# Fitting a nanobody to an acidic surface on a P-II protein

A surface that mixes carboxylates with nonpolar side chains poses a chemical problem: a binder must cover the nonpolar parts without stranding the charges away from water or a polar partner. This site, on a P-II family nitrogen regulator from Acidobacteriota, presented such a mixture. All structures and outcomes below were computed predictions, untested by experiment.

Target sequence: MKEIKAIVQPFMVEAILHRLEDLEIPGLTLSEVRGWGRSRAEGARESVQEAGHAFALKTKIEVVVPDAMVEPIVDAISSAARTGRPGDGKIFVSGVERALRIRTGEEDEDGL

Starting nanobody: EVQLVESGGGLVQAGGSLRLSCVASGITIGDGLMAWYRQPPGNERDWVATISGGNTQYADSVKGRFTVSRDNAKNTLYLQMNSLEPEDTATYYCWDQKAEIWGQGTLVTVSS

Structure prediction before any mutation:
């Protein structure tokens, strides 16, 4: 099992979700976040001031999937989110040692 | 019993072509998500291509050379491999998302 975490531009989320529709993902979560990095002042279409600094508004997408689903999902997100400009975002993939569905007690891939 | 059986591997000269088949039994593949992976000798399994409904995705290393397709009447997934390179040498596996199963693999050797 792996977690895929994508930090993307908010306006690209609809295109990303459209590409993901056919991939039978168990479920994903979205959150609104603020990014402060080397490209924050150059390519950001949406920004917010915090403590005297400009932050880029981003959307974080998180999903946990079987290993065999990682590469198709990474390809779908990256191709949909790519503009070629600074601030397109990043995708992180990390191992998940345990998953548990709270209602049923189903574990790992069965809990997804 | 649900099974996937790959065939069509063999020895081929660089620049040549092969078509791999993956015959499913015990499940109807329909328009569900299926994928091809390959494992080069001494390396990890790499994603090659995915088909889901009418949509296809390819790893960058095979774009324009490989084509994934399926024939629902024969319950078979195909991988057409053209312009083969020595770096394409690997054991090729098919995977079905719904059943979460792998085939046994078929070996492709590309000689220079």
């Amino acid at each position: 099992m792996k977690e895929i975490k994508a930090i993307v531009q908010p306006f690209m989320v609809e295109a990303i979700l459209h590409r993901l529709e056919d991939l039978e993902i168990p479920g994903l979560t979205l959150s609104e976040v603020r990014g402060w990095g080397r490209s924050r002042a150059e390519g950001a279409r949406e920004s917010v001031q915090e403590a005297g600094h400009a932050f880029a508004l981003k959307t974080k997408i998180e999903v946990v999937v079987p290993d065999a689903m990682v590469e198709p999902i990474v390809d779908a997100i990256s191709s949909a989110a790519r503009t070629g400009r600074p601030g397109d975002g990043k995708i992180f993939v990390s191992g998940v040692e345990r998953a548990l569905r709270i209602r049923t007690g189903e574990e790992d891939e069965d809990g997804l | 019993e649900v099974q996937l059986v790959e065939s069509g591997g063999g020895l081929v000269q660089a620049g040549g072509s092969l078509r791999l088949s993956c015959v499913a039994s015990g499940i109807t593949i329909g328009d569900g998500l299926m994928a091809w992976y390959r494992q080069p000798p001494g390396n990890e399994r790499d994603w090659v291509a995915t088909i889901s409904g009418g949509n296809t995705q390819y790893a960058d290393s095979v774009k324009g050379r490989f084509t994934v397709s399926r024939d629902n009447a024969k319950n078979t997934l195909y991988l057409q491999m053209n312009s083969l390179e020595p770096e394409d040498t690997a054991t090729y596996y098919c995977w079905d998302q719904k059943a979460e199963i792998w085939g046994q693999g078929t070996l492709v050797t590309v000689s220079s």

Numbering runs sequentially along each chain, without an antibody scheme.

The target offered Ala68, Met69, Glu71, Pro72 and Asp75 on a helical stretch, and Asp22, Leu23 and Glu24 on a loop. The starting binder met the helical stretch with Leu33, Tyr37, Trp47, Gln57, Trp95 and Trp102, while its Ser52, Asn55 and Gln97 hydrogen-bonded to the loop.

## Trial 1: Q57H and E100Q

With Q57H and E100Q, the design ranked far higher than the start and became the running best. In CDR2, His57 kept glutamine's hydrogen bond to target Asp75, lost the one to the Pro72 backbone, and lay against Glu71 and Pro72. In CDR3, Glu100 had sat near target Glu109, whereas Gln100 had no lasting partner. Relief of charge repulsion may have helped, but the mutations came together and the binder also shifted, letting its Thr50 bond to the target's Ala68 backbone.

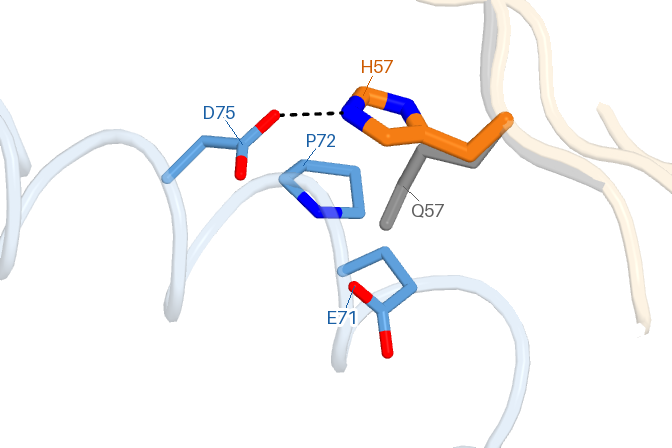
Q57H near target Glu71, Pro72 and Asp75 (blue), with the old side chain gray, the new one orange and the old binder laid onto the new pose. Throughout, dashed lines are the polar contacts of just the one model drawn; the description keeps to bonds found in a majority of the models.

## Trial 2: H57Y

H57Y was predicted to bind more tightly and was carried forward. Tyrosine preserved histidine's contacts with target Glu71 and Pro72 and its hydrogen bond to Asp75, and now also rested against Asp75. The larger ring probably covered more of the helix while still satisfying the carboxylate.

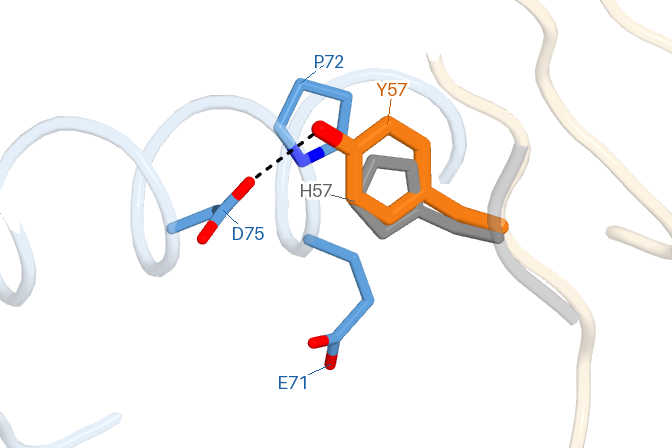
H57Y beside target Glu71, Pro72 and Asp75.

## Trial 3: S52L, Y57W and Q97Y

Combining S52L, Y57W and Q97Y left the ranking about level, so none was kept. Leu52, like serine, only grazed target Leu23. Trp57 retained the hydrogen bond to target Asp75, and Tyr97 reproduced glutamine's bond to the target's Glu24 backbone and its contact with Met69. The extra bulk apparently added little.

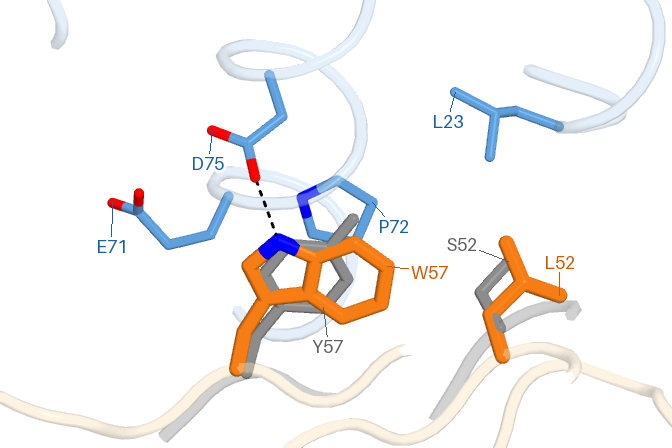
Y57W and S52L with target Leu23, Glu71, Pro72 and Asp75.

## Trial 4: L33V, Y57N and Q97F

The L33V, Y57N and Q97F variant ranked far lower and was discarded. It could not be placed reliably, leaving only the old contacts as clues. Valine shortened a side chain that had touched target Met69 and Pro72, asparagine removed the ring from the helix, and phenylalanine could not bond to the Glu24 backbone. Any of these might have mattered.

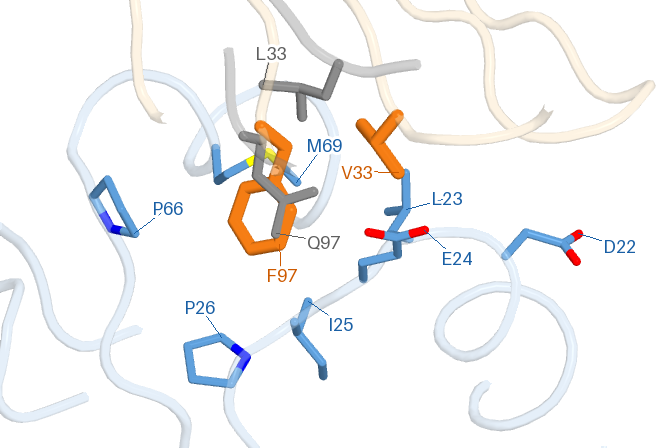
L33V and Q97F with target residues Asp22 to Pro26, Pro66 and Met69.

## Trial 5: T50I, W95Y and Q97F

Together, T50I, W95Y and Q97F were predicted to bind far more weakly and were dropped. Trp95 had covered target Pro66, Ala68 and Met69, but Tyr95 made no stable contact. Ile50 and Phe97 still touched the target, though without the hydrogen bonds to its Ala68 and Glu24 backbones. The binder moved, and its Tyr37 also lost Ala68. Both reduced coverage and lost bonds plausibly contributed.

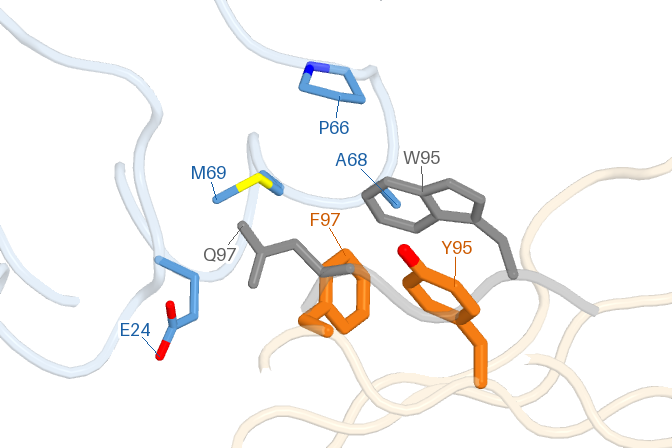
Q97F and W95Y with target Glu24, Pro66, Ala68 and Met69.

## Trial 6: S52I and Y57L

Pairing S52I with Y57L ranked far lower, and the running best stood. No dependable binding geometry emerged. Ser52 had only brushed target Leu23, so the loss of Tyr57's ring and its bond to target Asp75 was a reasonable suspect, although branched Ile52 could also have interfered.

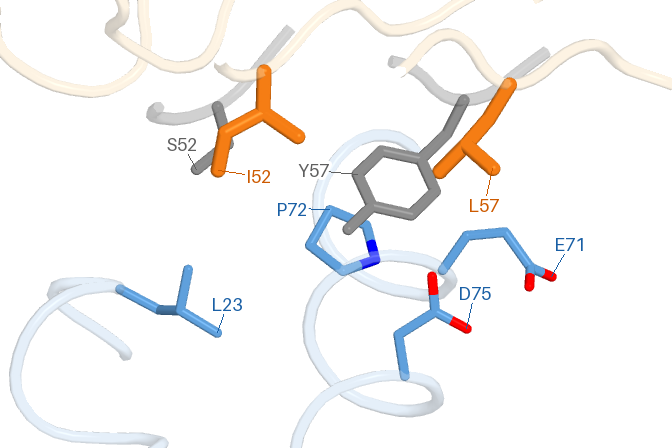
Y57L and S52I near target Leu23, Glu71, Pro72 and Asp75.

## Trial 7: A35L

On its own, A35L was predicted to bind far more weakly and was rejected. Ala35, in CDR1, had made only glancing contact with target Ala68, and the variant had no reliable placement. Leucine may have been too large with these neighbours and this orientation of the binder.

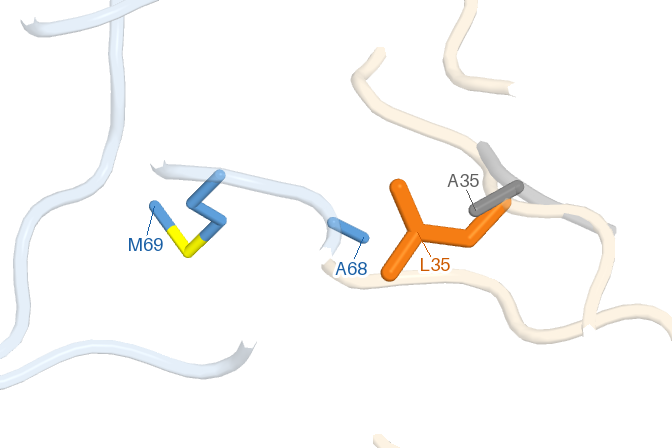
A35L laid onto the earlier design's pose, with target Ala68 and Met69.

## Trial 8: T50A and Y57F

T50A with Y57F ranked far lower and was set aside. Each mutation removed a hydroxyl group: Thr50 had bonded to the target's Ala68 backbone, and Tyr57 to its Asp75. The variant's position was uncertain despite the retained ring, suggesting that one or both bonds helped to locate the binder.

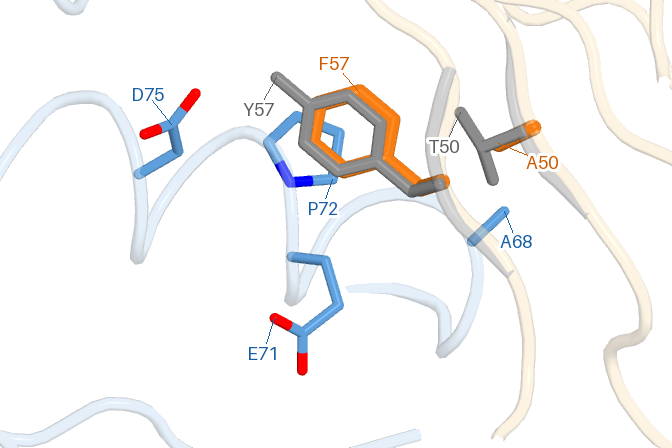
Y57F and T50A laid onto the earlier design's pose, with target Ala68, Glu71, Pro72 and Asp75.

## Trial 9: Y57K, W95S and Q97Y

A design carrying Y57K, W95S and Q97Y was predicted to bind far more weakly and was not kept. It found no convincing fit. Lysine might have complemented target Glu71 and Asp75, but it lacked tyrosine's flat face, and serine removed the indole over Pro66, Ala68 and Met69. Since Tyr97 had been tolerated in trial 3, these losses seemed the likelier causes.

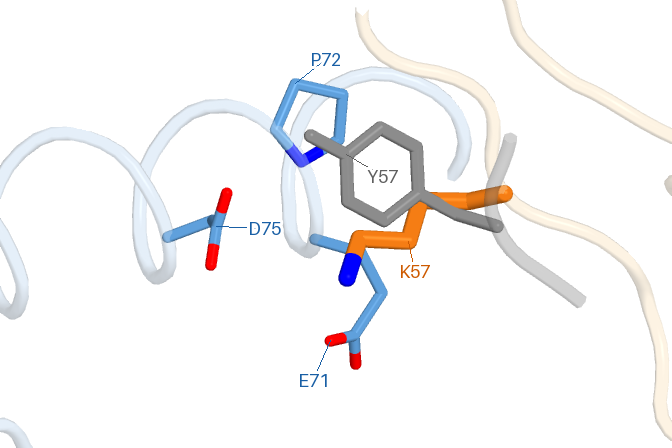
Y57K beside target Glu71, Pro72 and Asp75.

## Trial 10: L33M, A35L and Q97R

The combination of L33M, A35L and Q97R ranked higher and became the running best. Where Leu33 had touched target Met69 and Pro72, Met33 spanned Leu23, Glu24 and Met69, and its backbone bonded to Glu24. Leu35 settled against target Ala68 and Pro72. Arg97 kept glutamine's contacts with target Glu24 and Met69 and added a bond to the Leu112 backbone, its length and charge plausibly suiting this acidic region.

The binder shifted as well. Its Thr50 lost the bond to target Ala68, its Ser52 gained one to the Asp22 backbone, and its Tyr57 now lay against target Arg19, Asp22 and Leu23. A35L had ranked far lower alone, so its effect depended on its companions, which perhaps made room for it.

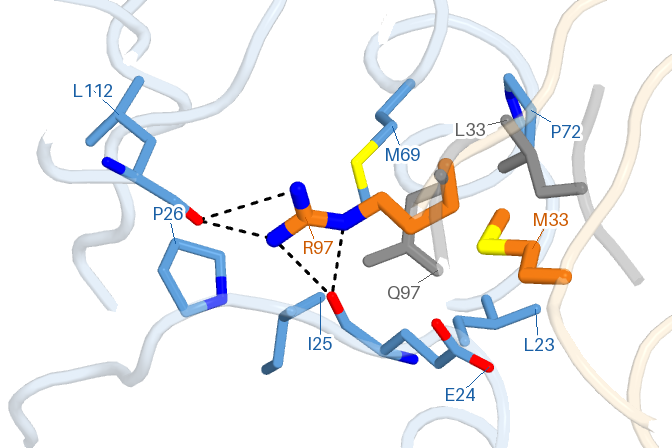
Q97R and L33M with target residues Leu23 to Pro26, Met69, Pro72 and Leu112.

## Trial 11: Y57L

Y57L ranked far lower than the new running best and was discarded. Tyrosine had covered target Arg19, Asp22 and Leu23 while hydrogen-bonding to Asp22, and the leucine variant could not be positioned with confidence. This single mutation suggested that nonpolar bulk was no substitute for a ring bearing a donor.

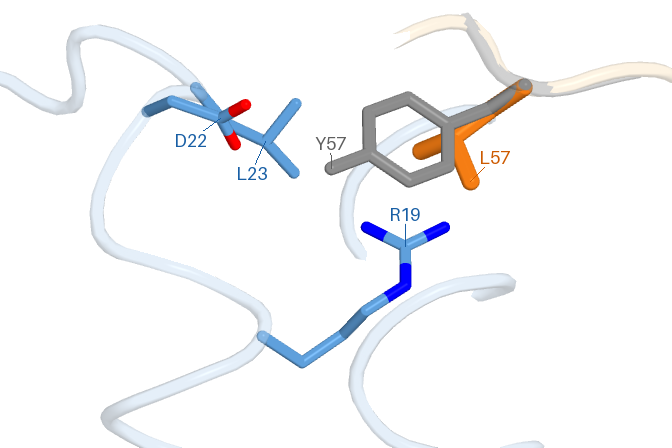
Y57L laid onto the earlier design's pose, with target Arg19, Asp22 and Leu23.

## Trial 12: L35I

Predicted binding was essentially unchanged by L35I, so leucine stayed. Isoleucine kept the contact with target Pro72 and exchanged Ala68 for Met69. This nonpolar patch seemed to accept either branching pattern.

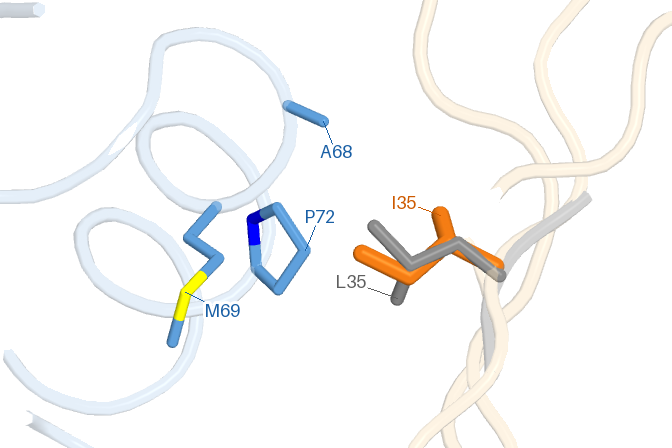
L35I with target Ala68, Met69 and Pro72.

## Trial 13: N55S

N55S ranked about the same and was not adopted. Serine preserved the hydrogen bond to target Asp22, although neither it nor binder Tyr57 now nestled against that residue. A small polar group appeared sufficient.

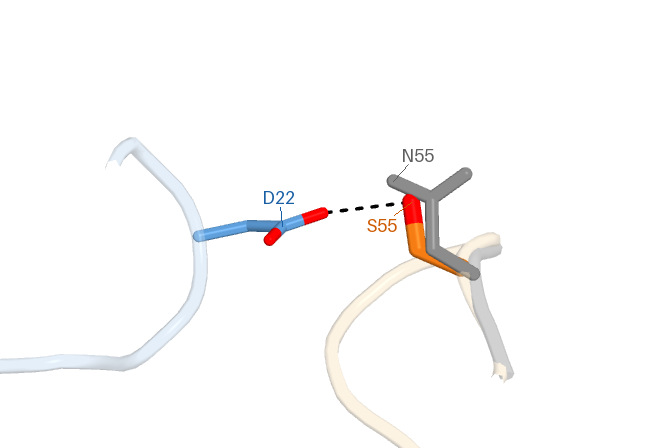
N55S beside target Asp22.

## Trial 14: D31H

The D31H variant was predicted to bind about as tightly, and Asp31 remained. Both side chains only skimmed target Glu24, which may explain why removing a negative charge gained nothing. Elsewhere, binder Asp46 came near the like-charged target Glu71.

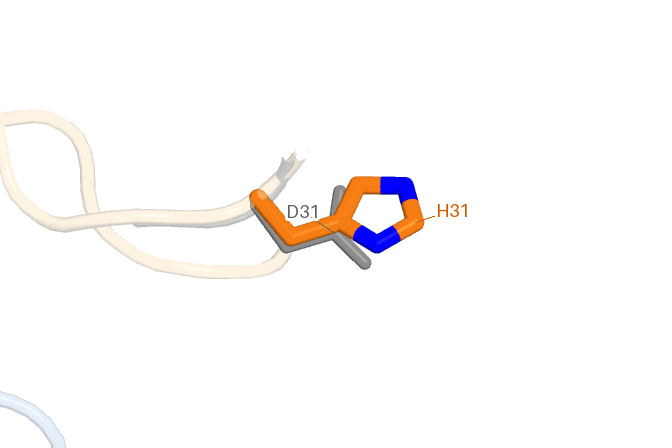
D31H, with no target residue close enough to draw.

## Trial 15: S52A, N55S and Y57R

With S52A, N55S and Y57R, the design ranked lower and was dropped. Ala52 still touched target Asp22 but lost the bond to its backbone, while Ser55 kept its own bond. Arg57 gave up target Asp22 and Leu23 and bonded to the Arg19 backbone, bringing positive charges together. That repulsion or the lost bonds could account for the decline.

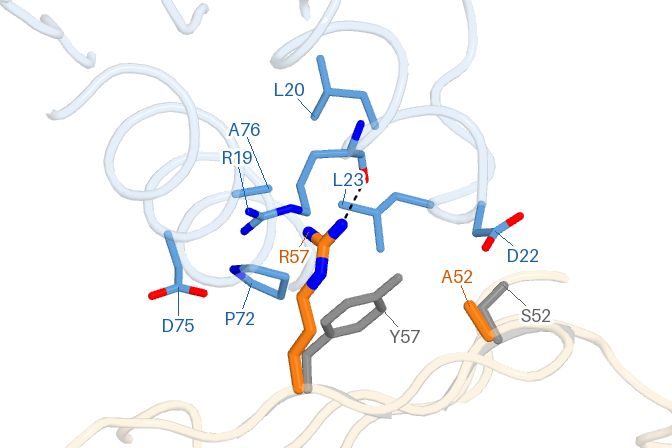
Y57R and S52A with target residues including Arg19, Asp22, Leu23 and Asp75.

## Trial 16: L35V

L35V made no clear difference to the ranking, and the running best was retained. Valine reached target Pro72 but no longer Ala68. Binder Met33 gained contact with Pro72, possibly compensating for the shorter side chain.

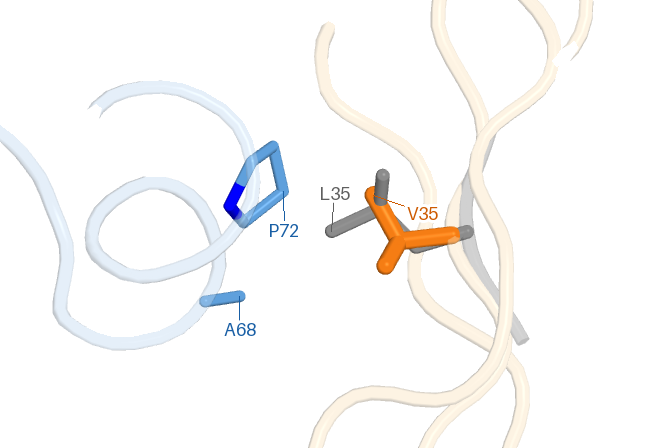
L35V with target Ala68 and Pro72.

## Trial 17: Y57L and R97G

Y57L plus R97G was predicted to bind far more weakly and was rejected. Leu57 touched only target Leu23, and Gly97 lost arginine's hold on target Glu24, Met69 and Leu112. Binder Met33 and Leu35 also shed contacts. Because Y57L alone had ranked far lower, the cost of R97G could not be separated.

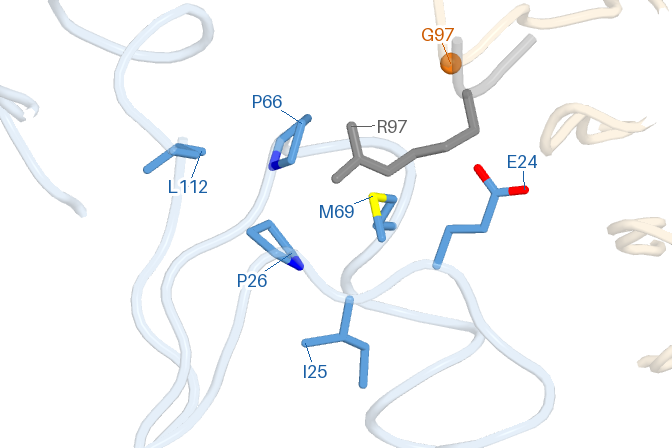
R97G with target residues Glu24 to Pro26, Pro66, Met69 and Leu112.

## Trial 18: D31W, Y57H and Q100G

The D31W, Y57H and Q100G design ranked lower and was not kept. Trp31 remained peripheral to target Glu24, and His57 scarcely reached Arg19, Asp22 and Leu23. Gly100 lost a bond that Gln100 had by now formed with the target's Glu109 backbone, and binder Arg97 lost its bond to Leu112. Shorter reach at binder positions 57 and 100 was a plausible explanation.

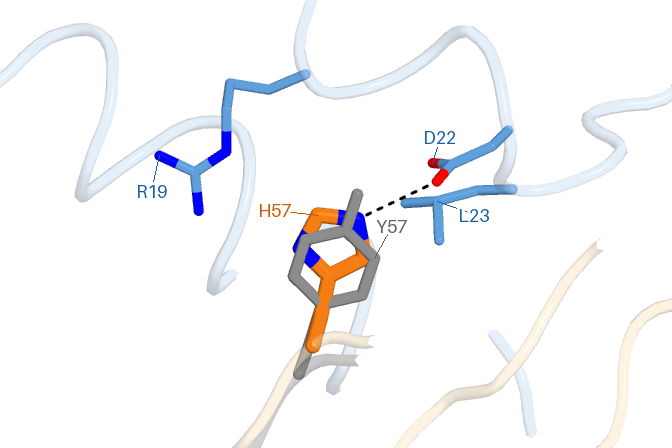
Y57H near target Arg19, Asp22 and Leu23.

## The resulting design

The best design overall came from trial 10. Carrying L33M, A35L, Q57Y, Q97R and E100Q, it ranked far higher than the start and had a confidently predicted interface.

Final sequence: EVQLVESGGGLVQAGGSLRLSCVASGITIGDGMMLWYRQPPGNERDWVATISGGNTYYADSVKGRFTVSRDNAKNTLYLQMNSLEPEDTATYYCWDRKAQIWGQGTLVTVSS

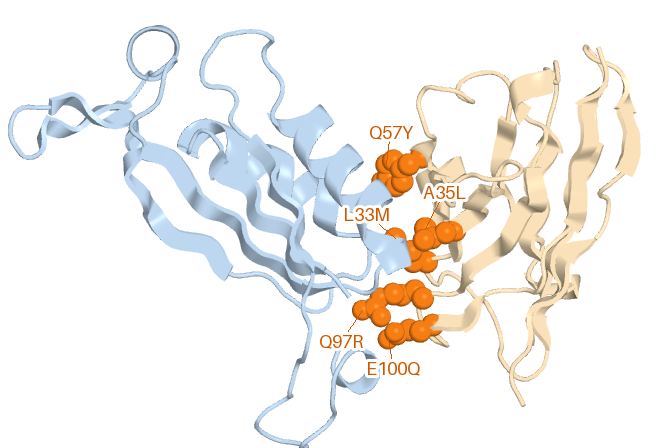
The final complex, with the target pale blue, the binder pale orange and side chains that differ from the start as orange spheres.

## What this target wants from a binder

The predictions favored nonpolar cover over target Pro66, Ala68, Met69 and Pro72. The binder supplied it through Trp95, Met33 and Leu35, supported by framework Tyr37, Trp47 and Trp102, which were never varied. Designs replacing Trp95 ranked far lower, though always with other mutations. Position 35 accepted leucine, isoleucine or valine alongside Met33 and Arg97, whereas leucine without them was strongly disfavored.

Around this core, the predictions favored hydrogen-bond donors: small polar residues at binder positions 52 and 55 facing target Asp22, a long donor at 97 reaching the target's Glu24 and Leu112 backbones, and neutral glutamine at 100 beside target Glu109. Binder position 57 did best with a large aromatic donor, namely tyrosine, with tryptophan comparable in one earlier combination. Position 31 offered little.

The predictions argued against leucine at 57 and, less directly, against removing interface hydrogen bonds or pairing like charges. Even on this acidic surface, an added positive charge could end up beside target Arg19.